Biochemist: The target is the pilus assembly protein HicB from Verrucomicrobiae, possibly just one domain of it: MKARTEIEAIASRYLKWVRWSEEDECYVGSIPDLCGDCCHGDDEALVYAKLVSIAEDLVADFLEKGQLPRISARLQVAEPV

The starting design is an 86-residue minibinder: SPIYEVEVFVNNKALSPDERLEVVKKIYDVGFDNGMILERFEYLGPEASRITFLSSSKSIAERFKEELRKRFSEKEVKAIEVRQIN

Predicted structure:
């Protein structure tokens, strides 16, 4: 089992974002490089907290199995300098 | 050596966010249990996501596709594509 600090450090590198969904009348949280849309709720800040927890749980599982999905290279390469 | 790619398309539109997470987690587990190497997850938008796995064995890749078809309905996984990439 990996140390909690390492899990948090790795999980923090994944983009997380929250959007309002008119269709669902709630906020939807997404981690595009790990699971896509994966949680929802009426409180934007609480949805973000759910995303942090989900990312940490996924990273912990991946590290236990010795595999970790790549962070999108297109986002990192395409940014203007 | 040949490398076989399996692309798994999650049917986001048919699933709630909580269901999407559970489907994705199960796909990861099936892949790991069948000896696939996870390459990447790609969020394509509210309609679909793509999970890409690799193997050096065609038979392992085809077995993984078969296991996914047994485990998930088309509501959950709308397409599974196997191809050689080298």
């Amino acid at each position: 089992m990996k140390a909690r600090t390492e899990i948090e450090a790795i999980a923090s590198r994944y983009l997380k974002w929250v959007r309002w969904s008119e269709e669902d009348e709630c906020y939807v949280g997404s981690i595009p490089d790990l699971c896509g849309d994966c949680c929802h709720g009426d409180d934007e800040a609480l949805v973000y907290a759910k995303l942090v927890s989900i990312a940490e749980d996924l990273v912990a599982d991946f590290l236990e199995k010795g595999q970790l999905p790549r962070i999108s290279a297109r986002l990192q390469v395409a940014e203007p300098v | 050596s040949p490398i076989y790619e399996v692309e798994v398309f999650v049917n986001n539109k048919a699933l709630s966010p909580d269901e999407r997470l559970e489907v994705v987690k199960k796909i990861y587990d099936v892949g790991f249990d069948n000896g696939m190497i996870l390459e990447r997850f790609e969020y394509l938008g509210p309609e679909a996501s793509r999970i890409t796995f690799l193997s050096s064995s065609k038979s392992i890749a085809e077995r993984f596709k078969e296991e996914l078809r047994k485990r998930f309905s088309e509501k959950e996984v709308k397409a599974i594509e196997v191809r050689q990439i080298n």

How does it sit?

Structural biologist: Every structure and effect on binding here is a model's prediction, presumably a reasonable guess, but not a measurement. The binder's first helix lays Pro17, Leu21, Val24, Tyr28 and Phe32 across a target surface that includes Cys35, Cys38 and Phe62. Its second strand, from Leu38 to Tyr43, adds packing and backbone hydrogen bonds. This design is our first parent, and only an improvement displaces a parent.

Biochemist: What happens with Pro17 to Lys, Val24 to Ile and Leu54 to Ile?

Structural biologist: The trio is expected to hurt. On the helix, Lys17 gains a salt bridge to the target's Asp24, and Ile24 keeps the contact with Cys35. Position 54 stays off the interface. However, the binder's Arg20 and Leu38 stop packing against the target's Asp37 and Pro69, respectively, which may outweigh the gains.

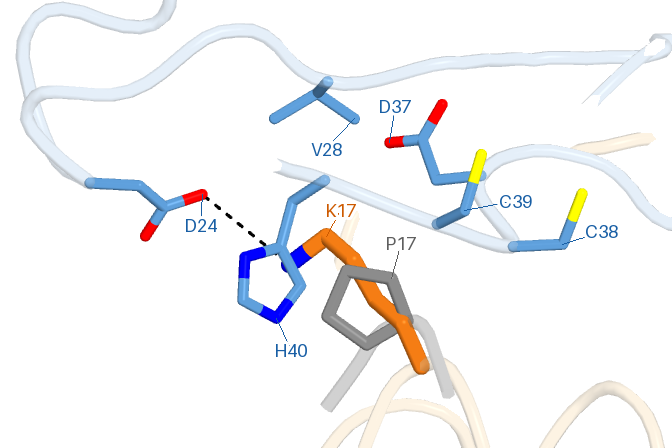
Pro17 to Lys near the target's Asp24, Val28 and His40, with the old side chain gray, the new one orange and target residues blue. Only one of the repeated predictions is pictured each time, with dashes for its possible hydrogen bonds; the text follows the consensus of the predictions, so the two can differ.

Biochemist: And Pro17 to Met, Asp18 to Leu and Val24 to Asn?

Structural biologist: These are expected to hurt as well. Met17 keeps proline's partners and adds the target's His40, but Leu18 loses aspartate's faint contacts. Polar Asn24 only grazes the target's Cys35, where valine packed, so losing that nonpolar contact may contribute.

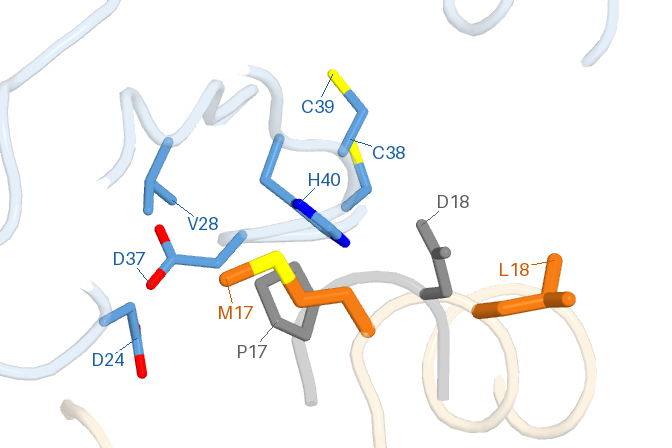
Pro17 to Met and Asp18 to Leu beside the target's Cys38, Cys39 and His40.

Biochemist: How about Leu21 to Phe, Tyr28 to Asn and Glu39 to Gln?

Structural biologist: That combination is expected to hurt badly. The binder docks differently: Phe21 meets the target's Trp17 instead of Cys35, Cys38 and Ile54, while Asn28 leaves Leu34 and Phe62 for Ala73. Gln39 loses the backbone bond to the target's Arg70. The helix probably no longer matches its original surface.

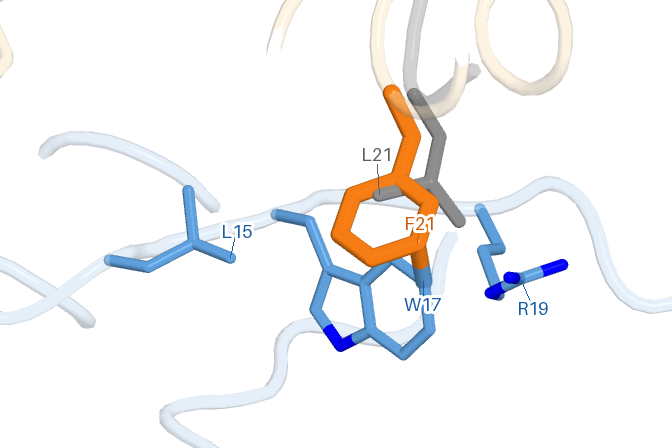
Leu21 to Phe near the target's Leu15, Trp17 and Arg19, with the parent overlaid.

Biochemist: On the second strand, what of Glu39 to Asp with Phe41 to His?

Structural biologist: The pair is expected to hurt considerably. Asp39 trades its backbone bond with the target's Arg70 for a salt bridge. His41 hydrogen bonds to the target's Leu34 backbone but loses phenylalanine's packing on Pro32 and Gly36, and the binder's Tyr43 loses its original hydrogen bonds. New polar contacts seem a poor substitute for a well-seated strand.

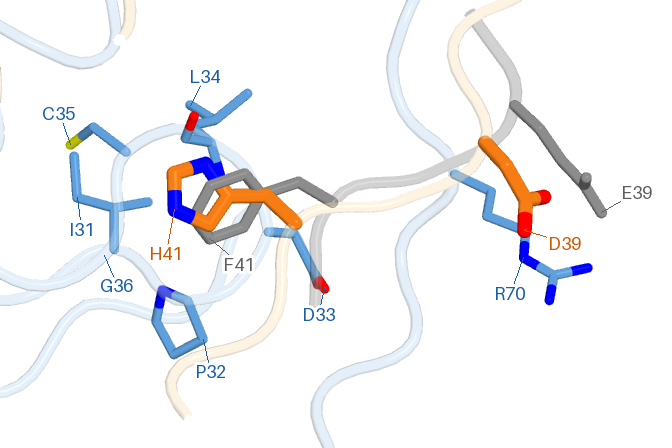
Phe41 to His and Glu39 to Asp with the target's Pro32 through Gly36 and Arg70.

Biochemist: What about Tyr28 to Leu, Leu38 to Ala and Glu42 to Ala?

Structural biologist: They are expected to hurt severely, and no reliable binding arrangement emerges. In the parent, Tyr28 and Leu38 both press on the target's Phe62, and Glu42 pairs with its Arg74. Smaller side chains would plausibly uncover the aromatic ring, and alanine cannot form the salt bridge.

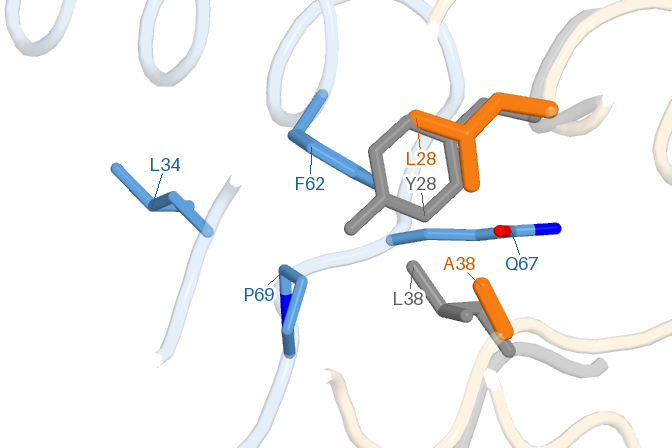
Leu38 to Ala and Tyr28 to Leu around the target's Leu34, Phe62 and Pro69.

Biochemist: How do Asp29 to Arg, Glu39 to Asp and Phe41 to Tyr fare?

Structural biologist: This set is expected to hurt greatly, leaving the binder's position uncertain. Tyrosine's hydroxyl may crowd the target loop that Phe41 rests on. Arg29 could also be repelled by the target's Lys65, which aspartate brushed, and Asp39 might disturb the backbone pairing.

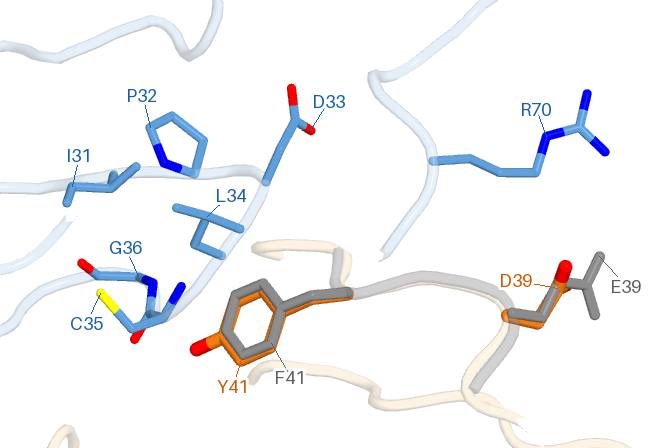
Phe41 to Tyr and Glu39 to Asp, overlaid on the parent's pose near the target's Pro32, Leu34 and Arg70.

Biochemist: Next, Glu5 to Arg, Ile37 to Glu and Tyr43 to Phe?

Structural biologist: Together they are expected to hurt. The binder shifts, taking position 43 from the target's Pro32, Gly36 and Asp37 to Glu44 and Tyr48. Position 37 grazes the target's Arg13 instead of Gln67, and position 5 makes no lasting contact. This trial cannot tell us which replacement drives the move.

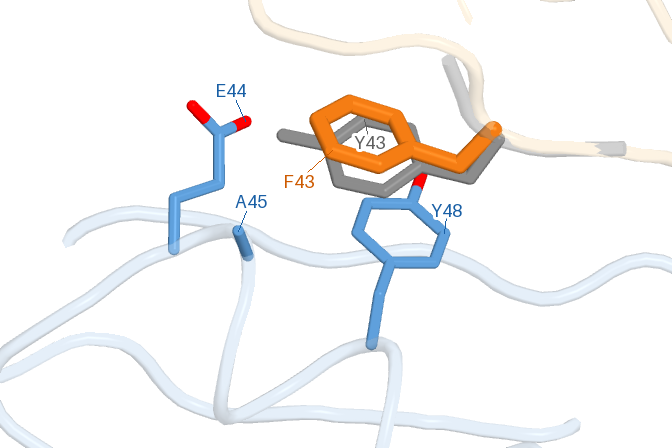
Tyr43 to Phe near the target's Glu44, Ala45 and Tyr48, with the parent overlaid.

Biochemist: What comes of Lys25 to Arg, Phe32 to Trp and Leu38 to Lys?

Structural biologist: They are expected to hurt a great deal, with no dependable docking. Lys25 lay against the target's Leu58, and Phe32 and Leu38 against its Phe62. A bulkier ring and a new charge probably suit that hydrophobic patch poorly.

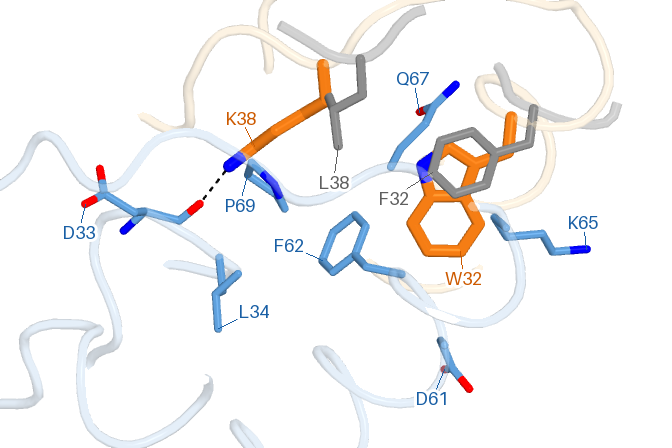
Phe32 to Trp and Leu38 to Lys near the target's Phe62, Lys65, Gln67 and Pro69.

Biochemist: And Leu21 to Phe paired with Met36 to Glu?

Structural biologist: This pairing is expected to hurt sharply, and the binder finds no convincing placement. Met36, in a loop, only skimmed the target's Gln67, whereas Leu21 nestled among Cys35, Cys38 and Ile54. Both trials with Phe21 lose the original pose, suggesting that the ring is too bulky there.

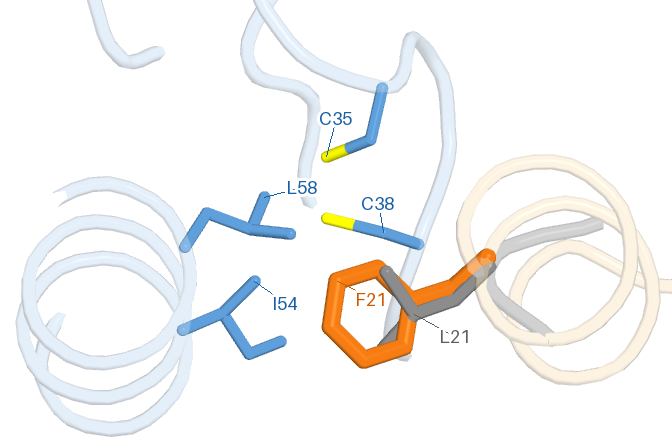
Leu21 to Phe, overlaid on the parent's pose among the target's Cys35, Cys38 and Ile54.

Biochemist: What about Phe41 to Glu with Pro46 to Ser?

Structural biologist: These are expected to hurt heavily, and the complex is poorly defined. Pro46 had no regular target partner, so suspicion falls on Glu41, which would replace a packing ring with a negative charge near the target's Asp33.

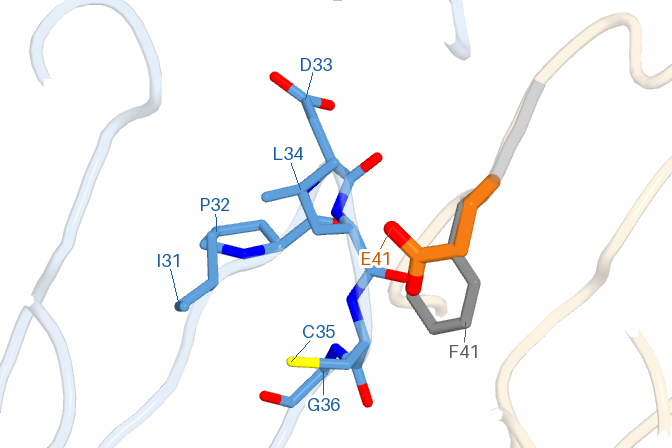
Phe41 to Glu, overlaid on the parent's pose beside the target's Pro32, Asp33 and Leu34.

Biochemist: And Pro17 to Ser with Phe41 to His?

Structural biologist: Again the replacements are expected to hurt badly, with no trustworthy pose. Serine offers less nonpolar surface than proline did to the target's Val28 and Cys38, and histidine is smaller and more polar than phenylalanine. Both the helix and the strand may lose their grip.

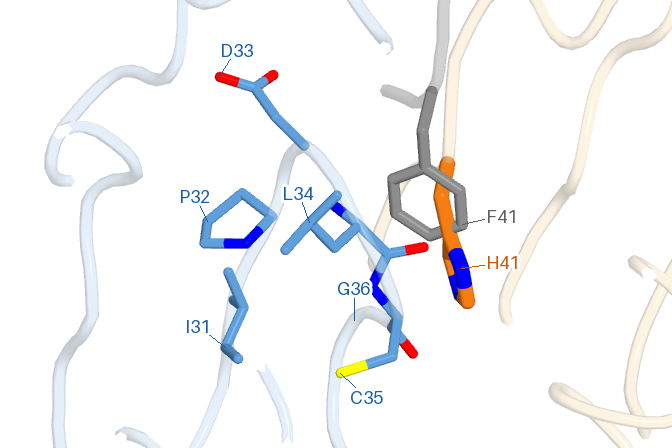
Phe41 to His beside the target's Ile31 through Gly36.

Biochemist: What do Tyr28 to Val, Leu38 to Phe and Glu39 to Gln do?

Structural biologist: They are expected to hurt substantially, and no clear docking is predicted. Valine cannot supply tyrosine's hydrogen bond to the target's Leu34 backbone. Phe38 may crowd the target's Phe62 and Pro69, unsettling the backbone bond from position 39 to Arg70. Hydrophobicity alone seems insufficient here.

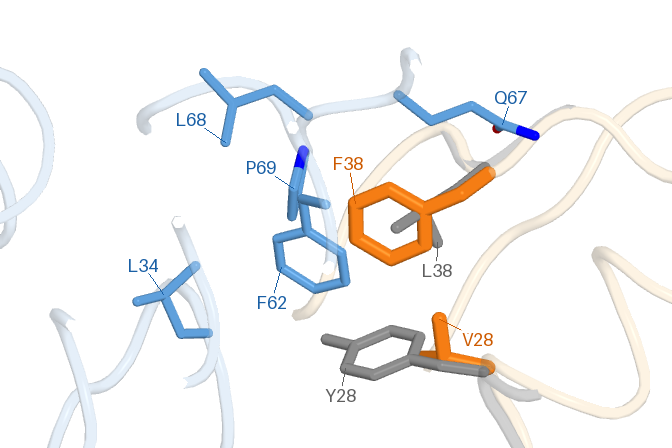
Leu38 to Phe and Tyr28 to Val, overlaid on the parent's pose near the target's Leu34, Phe62 and Pro69.

Biochemist: How about Tyr43 to Phe with Pro46 to Asp?

Structural biologist: This pair is expected to help, and it becomes the parent. Phe43 keeps the packing on the target's Pro32, Gly36 and Asp37, though the hydrogen bonds to Pro32 and Asp37 disappear. Asp46, in a loop, approaches the like-charged Asp37. The binder's Arg20 does lose an unfavorable neighbor, the target's Arg19, but the contacts don't fully explain the gain. Phe43 is evidently compatible with this site, so the earlier shift probably involved its companion replacements.

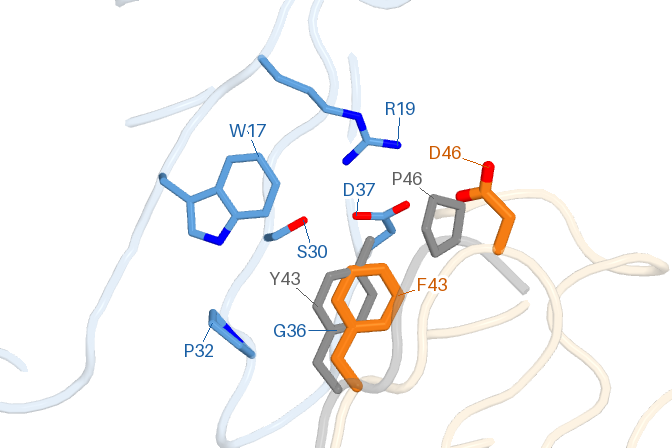
Tyr43 to Phe and Pro46 to Asp near the target's Trp17, Arg19, Pro32 and Asp37.

Biochemist: From that parent, what of Ile37 to Glu, Ser49 to Asn and Arg63 to Asp?

Structural biologist: The three are expected to hurt markedly. The binder adopts another pose, in which none of them holds a target contact. Beforehand, only Ile37 even brushed the target, at Gln67, so direct contacts leave this unexplained.

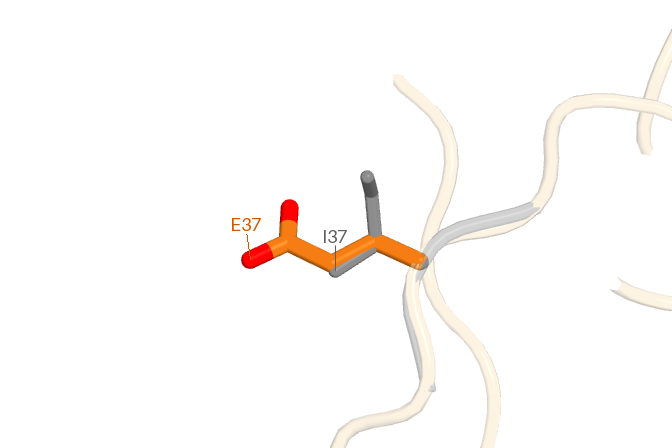
Ile37 to Glu with the parent overlaid, and no target residue near enough to draw.

Biochemist: And Phe43 to Met, Glu47 to Ser and Ala48 to Leu?

Structural biologist: This trio is expected to hurt greatly, and the docking becomes uncertain. Of these positions, only 43 was engaged with the target. Flexible methionine may cover the target's Pro32 and Gly36 less well than a flat ring.

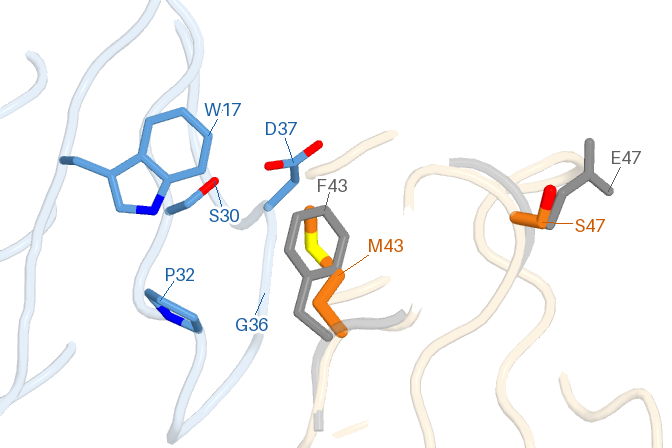
Phe43 to Met and Glu47 to Ser, overlaid on the parent's pose near the target's Trp17, Pro32 and Gly36.

Biochemist: What happens with Ile37 to Glu and Asn86 to Gln?

Structural biologist: They are expected to hurt severely, with no credible placement. The change at the binder's tail is conservative and off the interface. All three trials containing Glu37 disturb the pose, so isoleucine may support the binding strand despite hardly meeting the target.

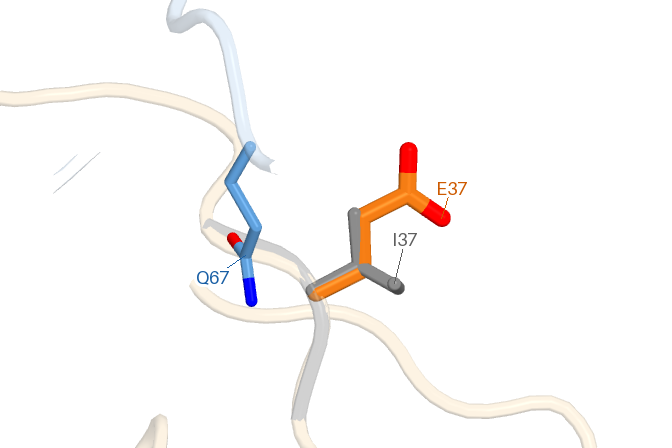
Ile37 to Glu, overlaid on the parent's pose beside the target's Gln67.

Biochemist: What about Phe41 to Tyr, Glu42 to Asp and Asp46 to Lys?

Structural biologist: That set is expected to hurt considerably, and no pose can be trusted. Lys46 would remove a like-charge pairing with the target's Asp37, while shorter Asp42 might not reach its Arg74. Tyr41 again accompanies a large setback, consistent with a site that has little room for a hydroxyl.

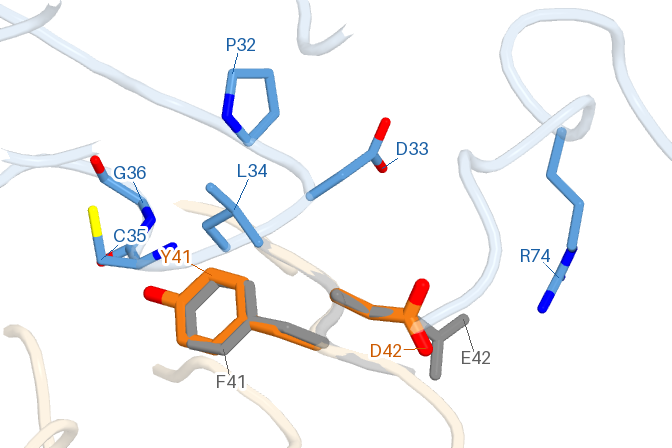
Phe41 to Tyr and Glu42 to Asp, overlaid on the parent's pose near the target's Pro32, Leu34 and Arg74.

Biochemist: And Asp18 to Glu, Phe72 to Leu and Arg83 to Glu?

Structural biologist: These are expected to help, and they are carried forward. Where Asp18 only grazed the target, longer Glu18 packs against Cys39 and His40 and hydrogen bonds to both the backbone and side chain of His40. The binder's Glu42 loses its salt bridge to Arg74. Positions 72 and 83 stay off the interface, making Glu18 the likeliest contributor, though it is never tested alone.

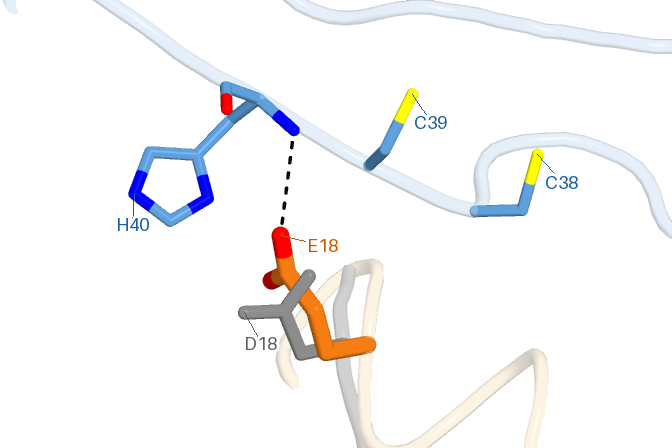
Asp18 to Glu beside the target's Cys38, Cys39 and His40.

Biochemist: Which design is best overall?

Structural biologist: The one combining Asp18 to Glu, Tyr43 to Phe, Pro46 to Asp, Phe72 to Leu and Arg83 to Glu: SPIYEVEVFVNNKALSPEERLEVVKKIYDVGFDNGMILERFEFLGDEASRITFLSSSKSIAERFKEELRKRLSEKEVKAIEVEQIN

It is predicted to bind far better than the start, with a confidently modelled interface. Here Phe43 also reaches the target's Trp17, and the binder's Asp33 and Asp46 form salt bridges with the target's Lys65 and Arg19, respectively.

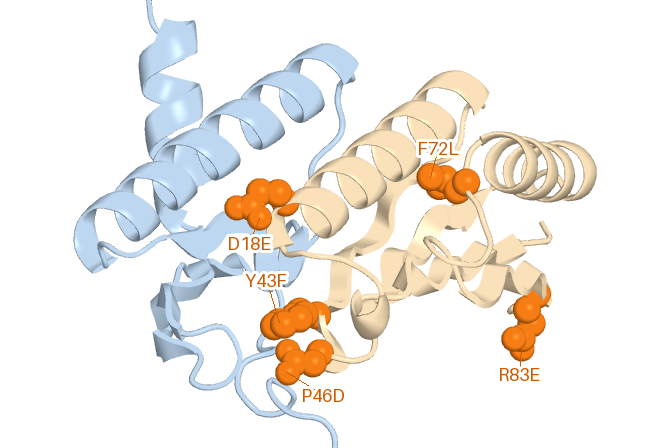
The whole final complex, with the target pale blue, the binder pale orange and side chains that differ from the start as orange spheres.

Biochemist: So what does this target want from a binder?

Structural biologist: The predictions favor closely fitting nonpolar side chains with well-placed polar contacts around them, though every trial mixes replacements, so individual roles are inferred.

On the binder's helix, they favor compact Pro17, Leu21 and Val24 over the target's cysteines, Glu18 reaching its His40, and Arg20 pairing with its Asp37. The binder's Tyr28, Phe32 and Leu38 should surround the target's Phe62, with the tyrosine also bonding to the Leu34 backbone. On the strand, they favor Ile37, backbone bonds from positions 38 and 39 to the target's Gln67 and Arg70, and phenylalanines at 41 and 43 against its Pro32 to Asp37 stretch.

They disfavor extra bulk at binder positions 21 and 32, smaller residues at 28, glutamate at 37, resizing or charging Leu38, and polar groups at 41. A new salt bridge is unlikely to be worth disturbing that packing.